The target was a PadR family transcriptional regulator from Halobacteria.

Target sequence: MDDLTGFQRDLLYVIAGADQPSGQTVKAEIESYYRSDINHGRLYPNLDTLVNKGLVDKGQHDRRTNYYEISDDGRRSIDERQQWEQQYV

Starting minibinder: MTKEEFLKLLYEAFGYELADFYGVDEEDISVDGLVDLLKEFDSIEELVEIYSNYFERYEDENAKEAFREIKEAAEKGELKELFEELKSR

Co-folded model of the target and the binder:
């Protein structure tokens, strides 16, 4: 978690709270929170970083649409962050 | 390379991810969709820089090859005028 950008962290939370979201679903959720458009070139390289770090699993629905899913490591990283945050909020 | 060849390479490299991004079928990605991707960047060199690591890990060998051809042409300085022409569309 400490090696993620704020944007990557927000992506991780969105994916954890959704049911196997597509890239479009992740985009829509992030844009709703930020109240601004998110570019393709911002979204996909950062999603790839989360996959490469083992925090998110990536698959494809019928070879048409990506889906993303929080991994066990990703869930643990969120839980550890939330426990740390409890000391201050 | 020609405008048609460049657009074909862009489609081969990015068509699937753009389809995922917009929530549409890959066959529905138009020239305008490809141009919208280019408009995210100030130069073709910037686009190549942002996506190089993304395509190194990419599973679709045809998309990787198409991106490699774009990267090689960009490194030779061959795409500057074509990139600007398409963005002004």
């Amino acid at each position: 978690m400490d090696d993620l950008t704020g944007f990557q962290r927000d992506l991780l939370y969105v994916i954890a709270g959704a049911d196997q979201p597509s890239g479009q679903t992740v985009k829509a959720e992030i844009e709703s929170y930020y109240r601004s458009d998110i570019n393709h070139g911002r979204l996909y390289p950062n999603l790839d970083t989360l996959v490469n770090k083992g925090l998110v699993d990536k698959g494809q629905h019928d070879r048409r649409t990506n889906y993303y899913e929080i991994s066990d490591d990703g869930r643990r990283s969120i839980d550890e962050r939330q426990q740390w945050e409890q000391q201050y909020v | 390379m020609t405008k048609e060849e460049f657009l074909k390479l862009l489609y081969e490299a990015f068509g699937y991810e753009l389809a995922d991004f917009y929530g549409v079928d890959e066959e529905d990605i138009s020239v305008d969709g490809l141009v919208d991707l280019l408009k995210e960047f100030d130069s073709i060199e910037e686009l190549v820089e942002i996506y190089s690591n993304y395509f190194e890990r990419y599973e679709d060998e045809n998309a990787k090859e198409a991106f490699r051809e774009i990267k090689e042409a960009a490194e030779k300085g061959e795409l500057k005028e074509l990139f600007e022409e398409l963005k002004s569309r």

All structures and binding effects described here were predicted, and none were measured.

The first round combined Y16F, L18I and Y54I, and the binder showed a large predicted loss of affinity against the starting design. No reliable complex emerged. In the first helix, Tyr16 had hydrogen-bonded to the target's Thr65 and Asn66, and Leu18 had rested on its His40. Tyr54, in the third helix, had covered the target's Tyr44 and Asp48. Isoleucine branches close to the backbone and may have fitted these helical sites poorly.

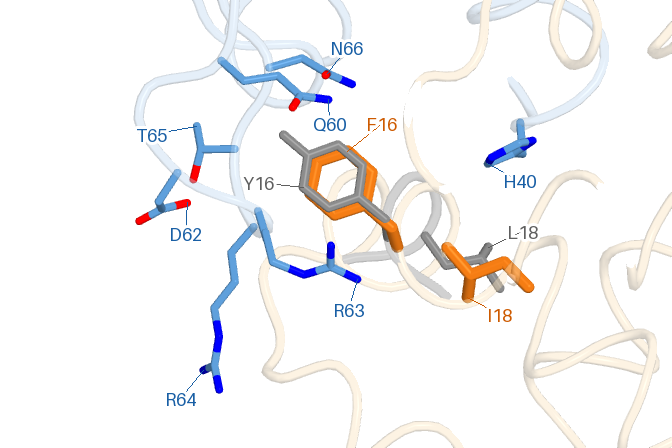
Y16F and L18I near the target's His40, Thr65 and Asn66, with old side chains gray, new ones orange and target residues blue. In every panel, a dashed line is a polar contact in that particular model; the description keeps to bonds found in a majority of the models.

With E17L and L37R, the binding outlook was strongly negative, and the model found no convincing placement. Glu17 had formed a salt bridge with the target's Lys58 and a hydrogen bond with its Asn66, neither possible for a leucine side chain. Arginine, in the second helix, put a charge where Leu37 had lain against the target's His40.

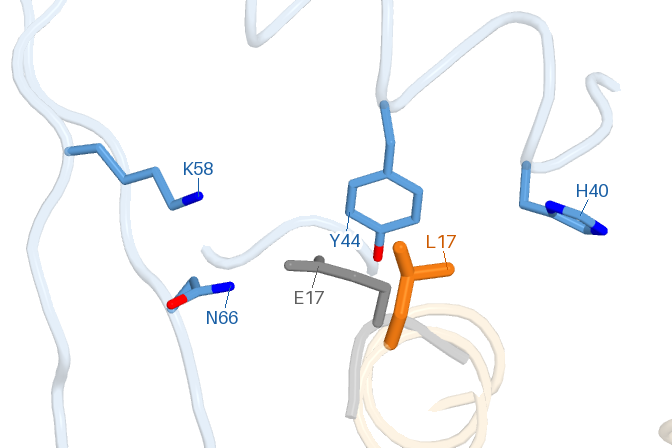
E17L beside the target's His40, Tyr44, Lys58 and Asn66.

Carrying D20V, L37Y and E40H, the binder likely ranked far below the parent sequence, with its docking unresolved. Asp20 had hydrogen-bonded to the target's Tyr44, Asn66 and Gly23 backbone, while Glu40 had engaged the backbone of its His40 and Gly41. Carboxylates suit such clusters of donors, and valine's side chain can accept no hydrogen bonds.

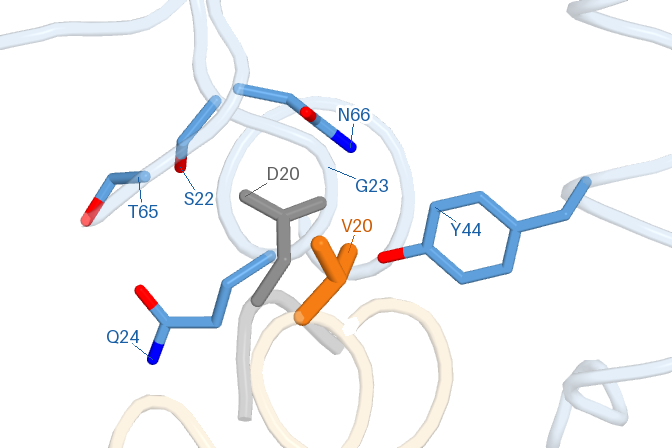
D20V laid onto the earlier design's pose, near the target's Gly23, Tyr44 and Asn66.

Pairing D20V with Y22R brought a steep predicted drop in affinity and no dependable complex. Tyr22 had only grazed the target's Gln24, so suspicion fell mainly on losing Asp20, though arginine could also have disturbed the binder's fold.

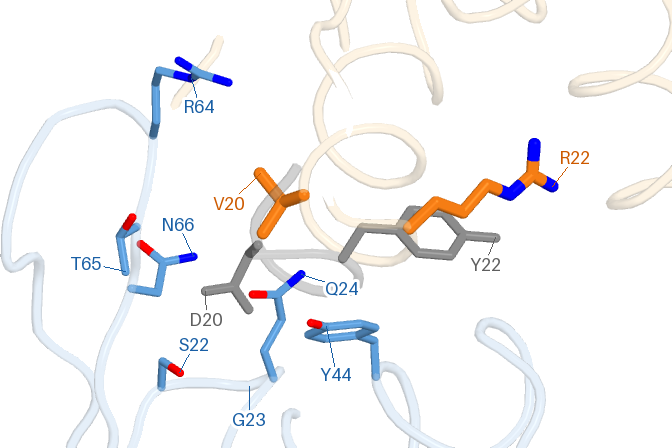
D20V and Y22R near the target's Gly23, Gln24, Tyr44 and Asn66.

For Y16M with Y54M, the binding outlook was positive, and this became the parent sequence. Met54 kept the tyrosine's packing against the target's Tyr44 and Asp48, where a flexible, unbranched chain may settle easily. Met16 touched only the target's Gln60, giving up the contacts from Arg63 through Asn66. Tyr16's hydrogen bonds thus appeared dispensable, but the contacts did not explain the gain.

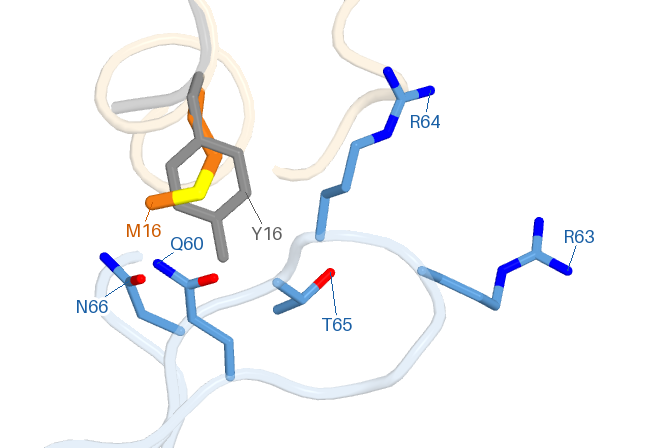
Y16M beside the target's Gln60 and Arg63 through Asn66.

With D20Q and F21L, the binder likely ranked far below the parent sequence and could not be placed reliably. Phe21 had nestled among the target's Lys27, Asn39, His40, Leu43 and Tyr44, a site leucine would probably fill less well. Glutamine kept position 20 polar but lengthened it and removed its charge.

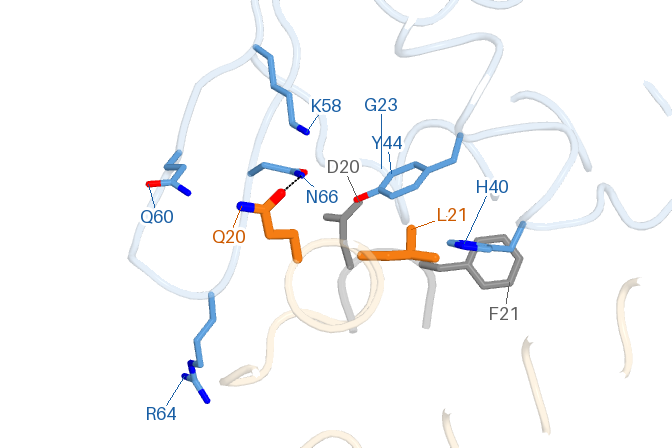
F21L and D20Q near the target's Gly23, His40, Tyr44 and Asn66.

The binder carrying F21I, E26D and L37N showed a large predicted loss of affinity, without a settled binding mode. Glu26, in a loop, had made no lasting target contact. The likelier causes were losing Phe21's flat ring and Leu37's nonpolar surface, both of which had met the target's His40.

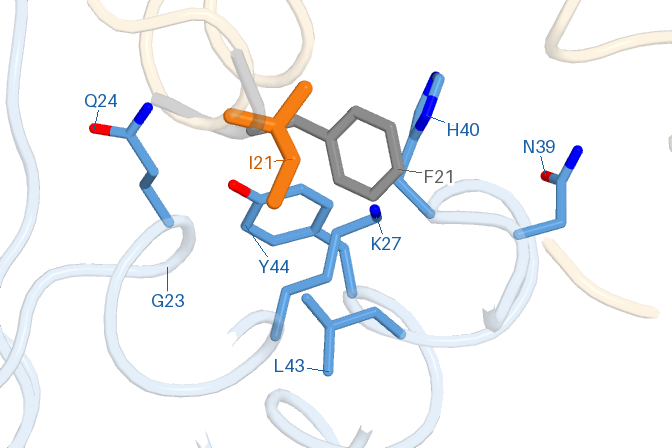
F21I among the target's Lys27, Asn39, His40, Leu43 and Tyr44.

The binding outlook for D20Y with M54L was strongly negative, and the complex was uncertain. A bulky tyrosine probably could not reproduce Asp20's close hydrogen bonding. Leucine kept position 54 hydrophobic, but its fit against the target's Tyr44 and Asp48 could not be judged separately.

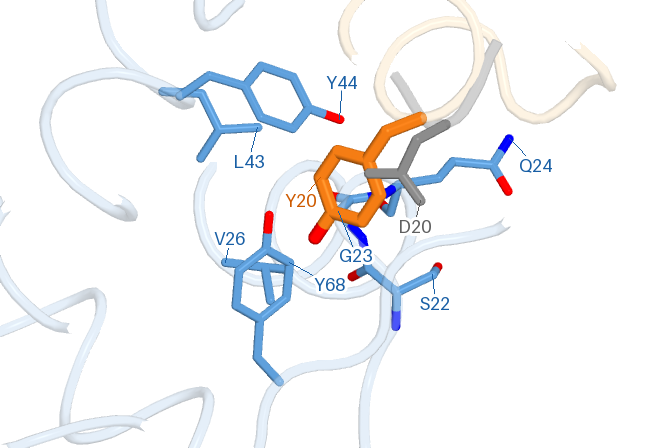
D20Y laid onto the earlier design's pose, near the target's Gly23, Gln24 and Tyr44.

With Y51E and R57L, the binder likely ranked far below the parent sequence, lacking any credible docking. Both replacements altered the third helix. Tyr51 had packed against the target's His40, Gly41 and Pro45, hydrogen-bonding to the histidine and the glycine backbone, and Arg57 had paired with its Asp48. Glutamate offered no ring to cover that patch, and leucine no charge for the salt bridge.

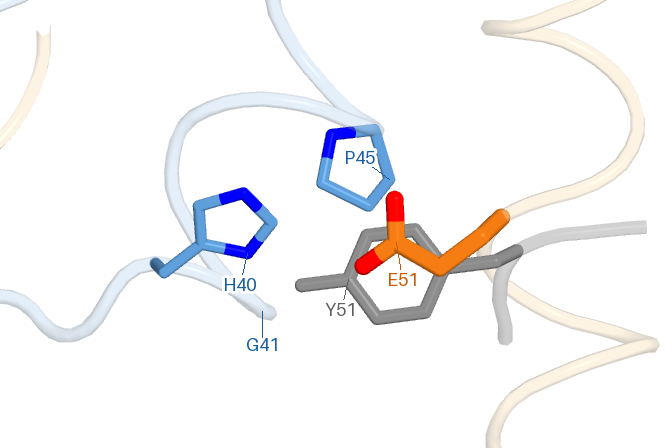
Y51E beside the target's His40, Gly41 and Pro45.

M16N, F21E and M54Y together caused a large predicted loss of affinity, although a complex was still modelled. Asn16 hydrogen-bonded to the target's Asn66, and the restored Tyr54 packed as before. Glu21 gained a hydrogen bond to the target's His40 but lost Phe21's packing on Asn39 and Leu43. Nearby, the binder's Glu17 let go of the target's Lys58 and Asn66. New polar contacts apparently could not make up for putting a charge in the ring's place.

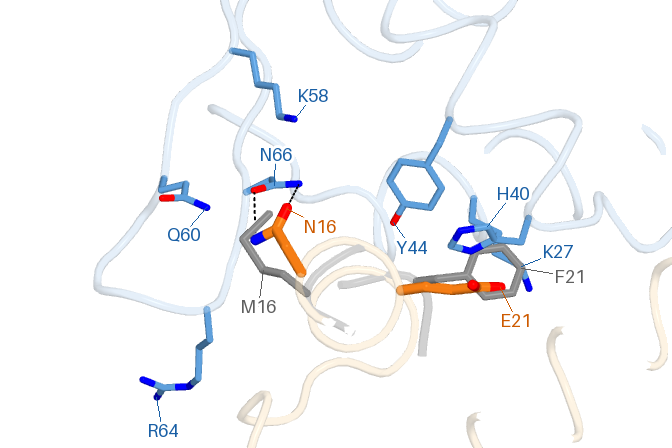
F21E and M16N near the target's Lys27, His40, Tyr44 and Asn66.

For M16K with E26P, the binding outlook was neutral, and neither replacement was kept. Lys16 lost methionine's contact with the target's Gln60, while Pro26 came to rest against its Arg64. Either both positions mattered little or their effects cancelled.

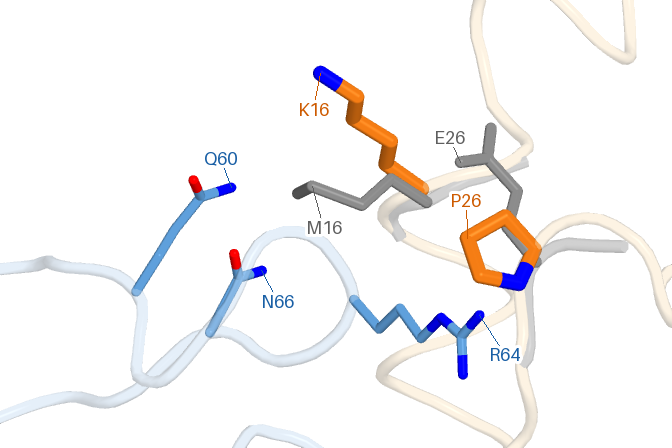
M16K and E26P near the target's Gln60, Arg64 and Asn66.

With L37T, Y51V and M54I, the binder likely ranked far below the parent sequence, and no trustworthy complex formed. All three introduced beta-branched side chains, which helices generally disfavor. They probably also reached less far across the target's His40, Pro45 and Tyr44, and valine lacked Tyr51's hydroxyl.

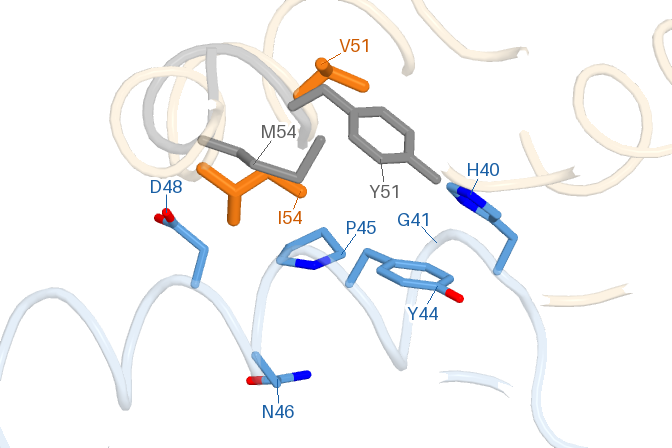
Y51V and M54I laid onto the earlier design's pose, near the target's His40, Tyr44, Pro45 and Asp48.

Compared with the parent sequence, the binder carrying E17Q, G33H and I50T showed a predicted gain in affinity, and all three were carried forward. Gln17 kept its backbone hydrogen bond to the target's Tyr44 and now packed on His40, giving up Lys58 and Asn66. The binder's Glu59 took over the Lys58 salt bridge, and its Arg57 gained a hydrogen bond to the target's Asn52. Thr50 settled on the target's Gly41, which isoleucine had only brushed, while His33 made no steady contact. Closer packing around the target's His40 and Gly41 may have helped, though no replacement could be credited alone.

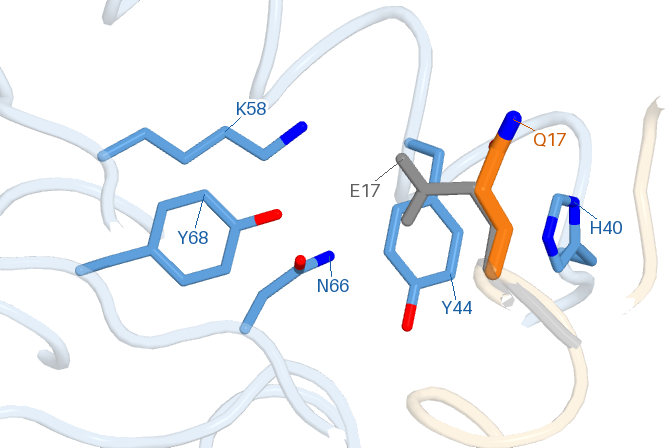
E17Q beside the target's His40, Tyr44, Lys58 and Asn66.

The binding outlook for K3P, N53A and N62D was neutral, so the parent sequence stayed. Positions 3 and 62 remained out of contact, and Ala53, like the asparagine, just skimmed the target's Asp48. The new links to the target's Asn52 and Lys58 disappeared without apparent cost, suggesting they contributed little.

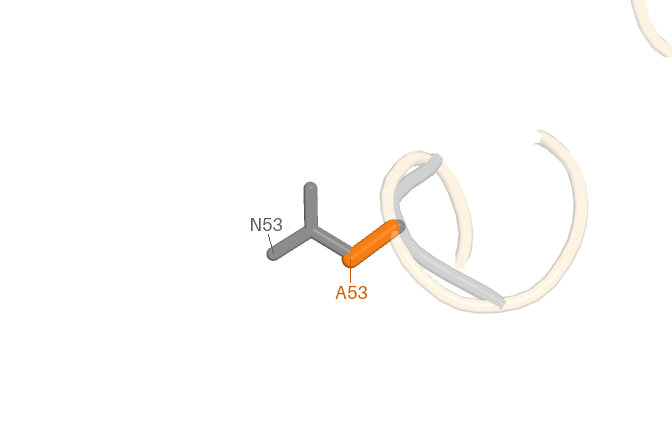
N53A, with no target residue close enough to be drawn.

With V24I and E26V, the binder likely ranked alongside the parent sequence, which was retained. Neither loop position held the target before or after, and added packing between the binder's Gln17 and the target's Tyr44 made no evident difference.

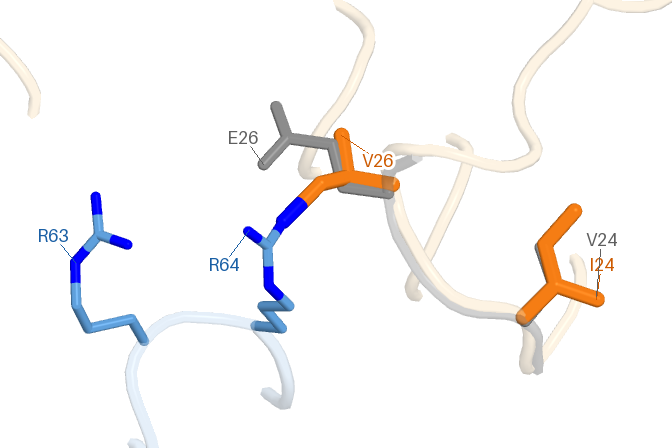
E26V and V24I near the target's Arg63 and Arg64.

The combination of E26D, E40P and R57P produced a large predicted loss of affinity. Asp26 gained a salt bridge to the target's Arg64, but Pro40 touched only Asn39, losing the hydrogen bonds to the His40 and Gly41 backbone. Pro57 lost the salt bridge to the target's Asp48, and the binder's Asp20 loosened its hold on Gln24 and Asn66. The prolines may also have distorted their helices, since proline has no backbone amide hydrogen.

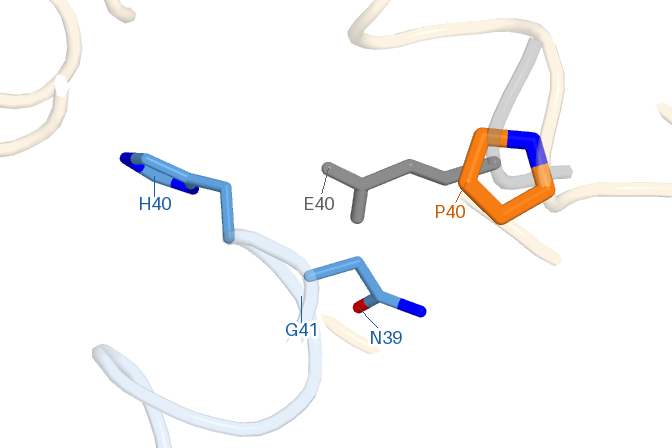
E40P beside the target's Asn39, His40 and Gly41.

For L18K, Y51R and Y58L, the binding outlook was strongly negative, with no reliable placement. The binder's Tyr58 had scarcely reached the target's Lys58. More probably, the trouble came from crowding positive charges around the target's His40, where Leu18 and Tyr51 had supplied uncharged packing.

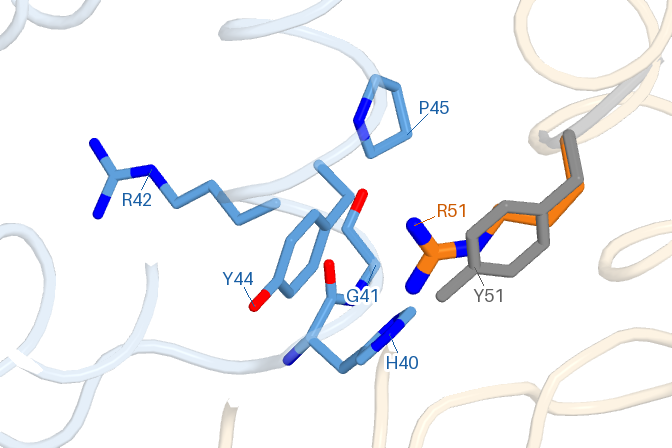
Y51R laid onto the earlier design's pose, near the target's His40, Gly41, Arg42 and Pro45.

With E12I, E26V and S88A, the binder likely ranked level with the parent sequence, and nothing was adopted. Positions 12 and 88 stayed clear of the target, and Val26 only brushed its Arg63. The binder's Gln17 and Asp20 gained packing on the target's Tyr44 while the Lys58 salt bridge lapsed, with no evident net effect.

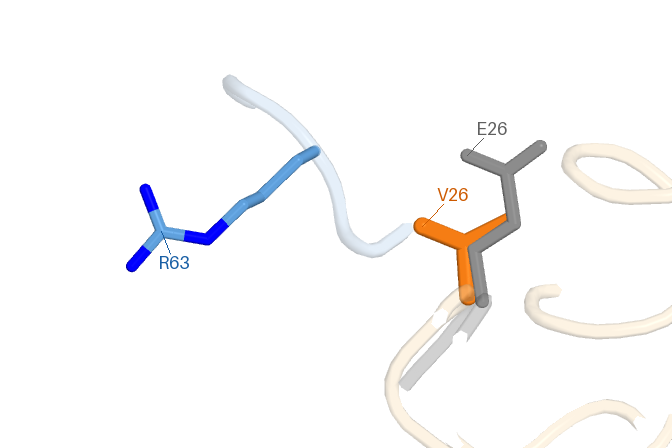
E26V near the target's Arg63.

The binder carrying D36A, Y58E and N62D showed essentially no predicted change in affinity and was not kept. None of the new side chains held the target. The binder's Glu58 formed no salt bridge with the target's Lys58, so a nearby opposite charge was apparently not enough.

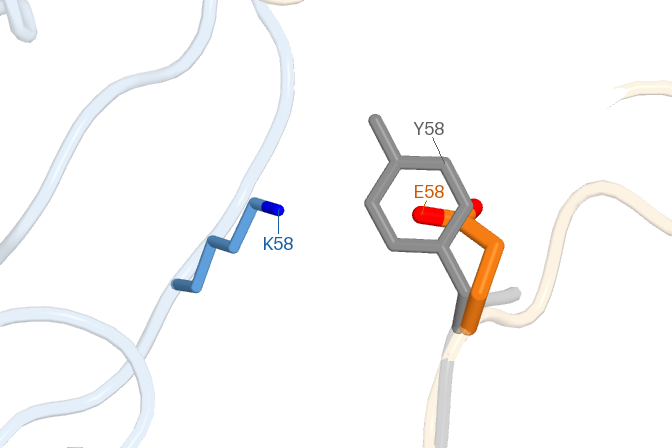
Y58E near the target's Lys58.

The best design overall came from the thirteenth round. It carried Y16M, E17Q, G33H, I50T and Y54M, had a confidently modelled interface and was predicted to bind better than the start.

Final sequence: MTKEEFLKLLYEAFGMQLADFYGVDEEDISVDHLVDLLKEFDSIEELVETYSNMFERYEDENAKEAFREIKEAAEKGELKELFEELKSR

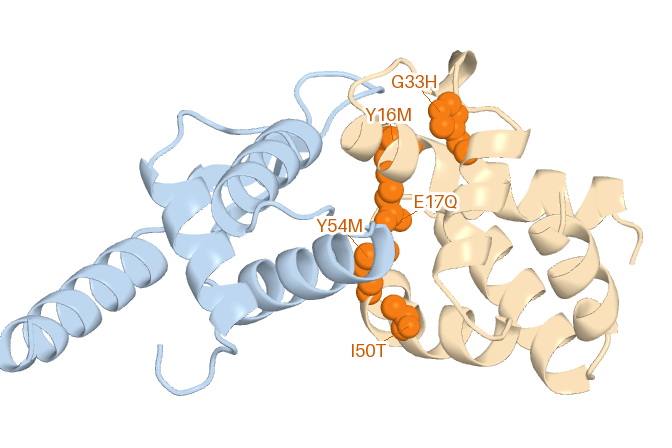
The final complex, with the target pale blue, the binder pale orange and side chains that differ from the start as orange spheres.

The predictions favored a binder that wrapped the target's helical stretch from His40 to Asp48. In the binder's first helix, that meant a short carboxylate, Asp20, to meet the target's Gly23, Tyr44 and Asn66, and an aromatic ring, Phe21, between its Lys27, Leu43 and Tyr44. Around the target's His40 and Gly41, they favored nonpolar Leu18 and Leu37, the ring and hydroxyl of Tyr51, and Glu40 to accept backbone hydrogen bonds. The binder's positively charged Arg57 complemented the target's Asp48. Every variant altering one of these positions was predicted to bind far worse, although replacements always came in groups, leaving individual contributions inferred.

The predicted gains came beside those anchors, with flexible methionines at binder positions 16 and 54 and uncharged polar residues at 17 and 50. Salt bridges to the target's Lys58 seemed optional, and extra contacts with its Arg64 brought no evident benefit. The predictions argued against trading the interface rings for smaller or charged side chains, adding charge at binder positions 18 or 37, and putting proline at the helical contact sites.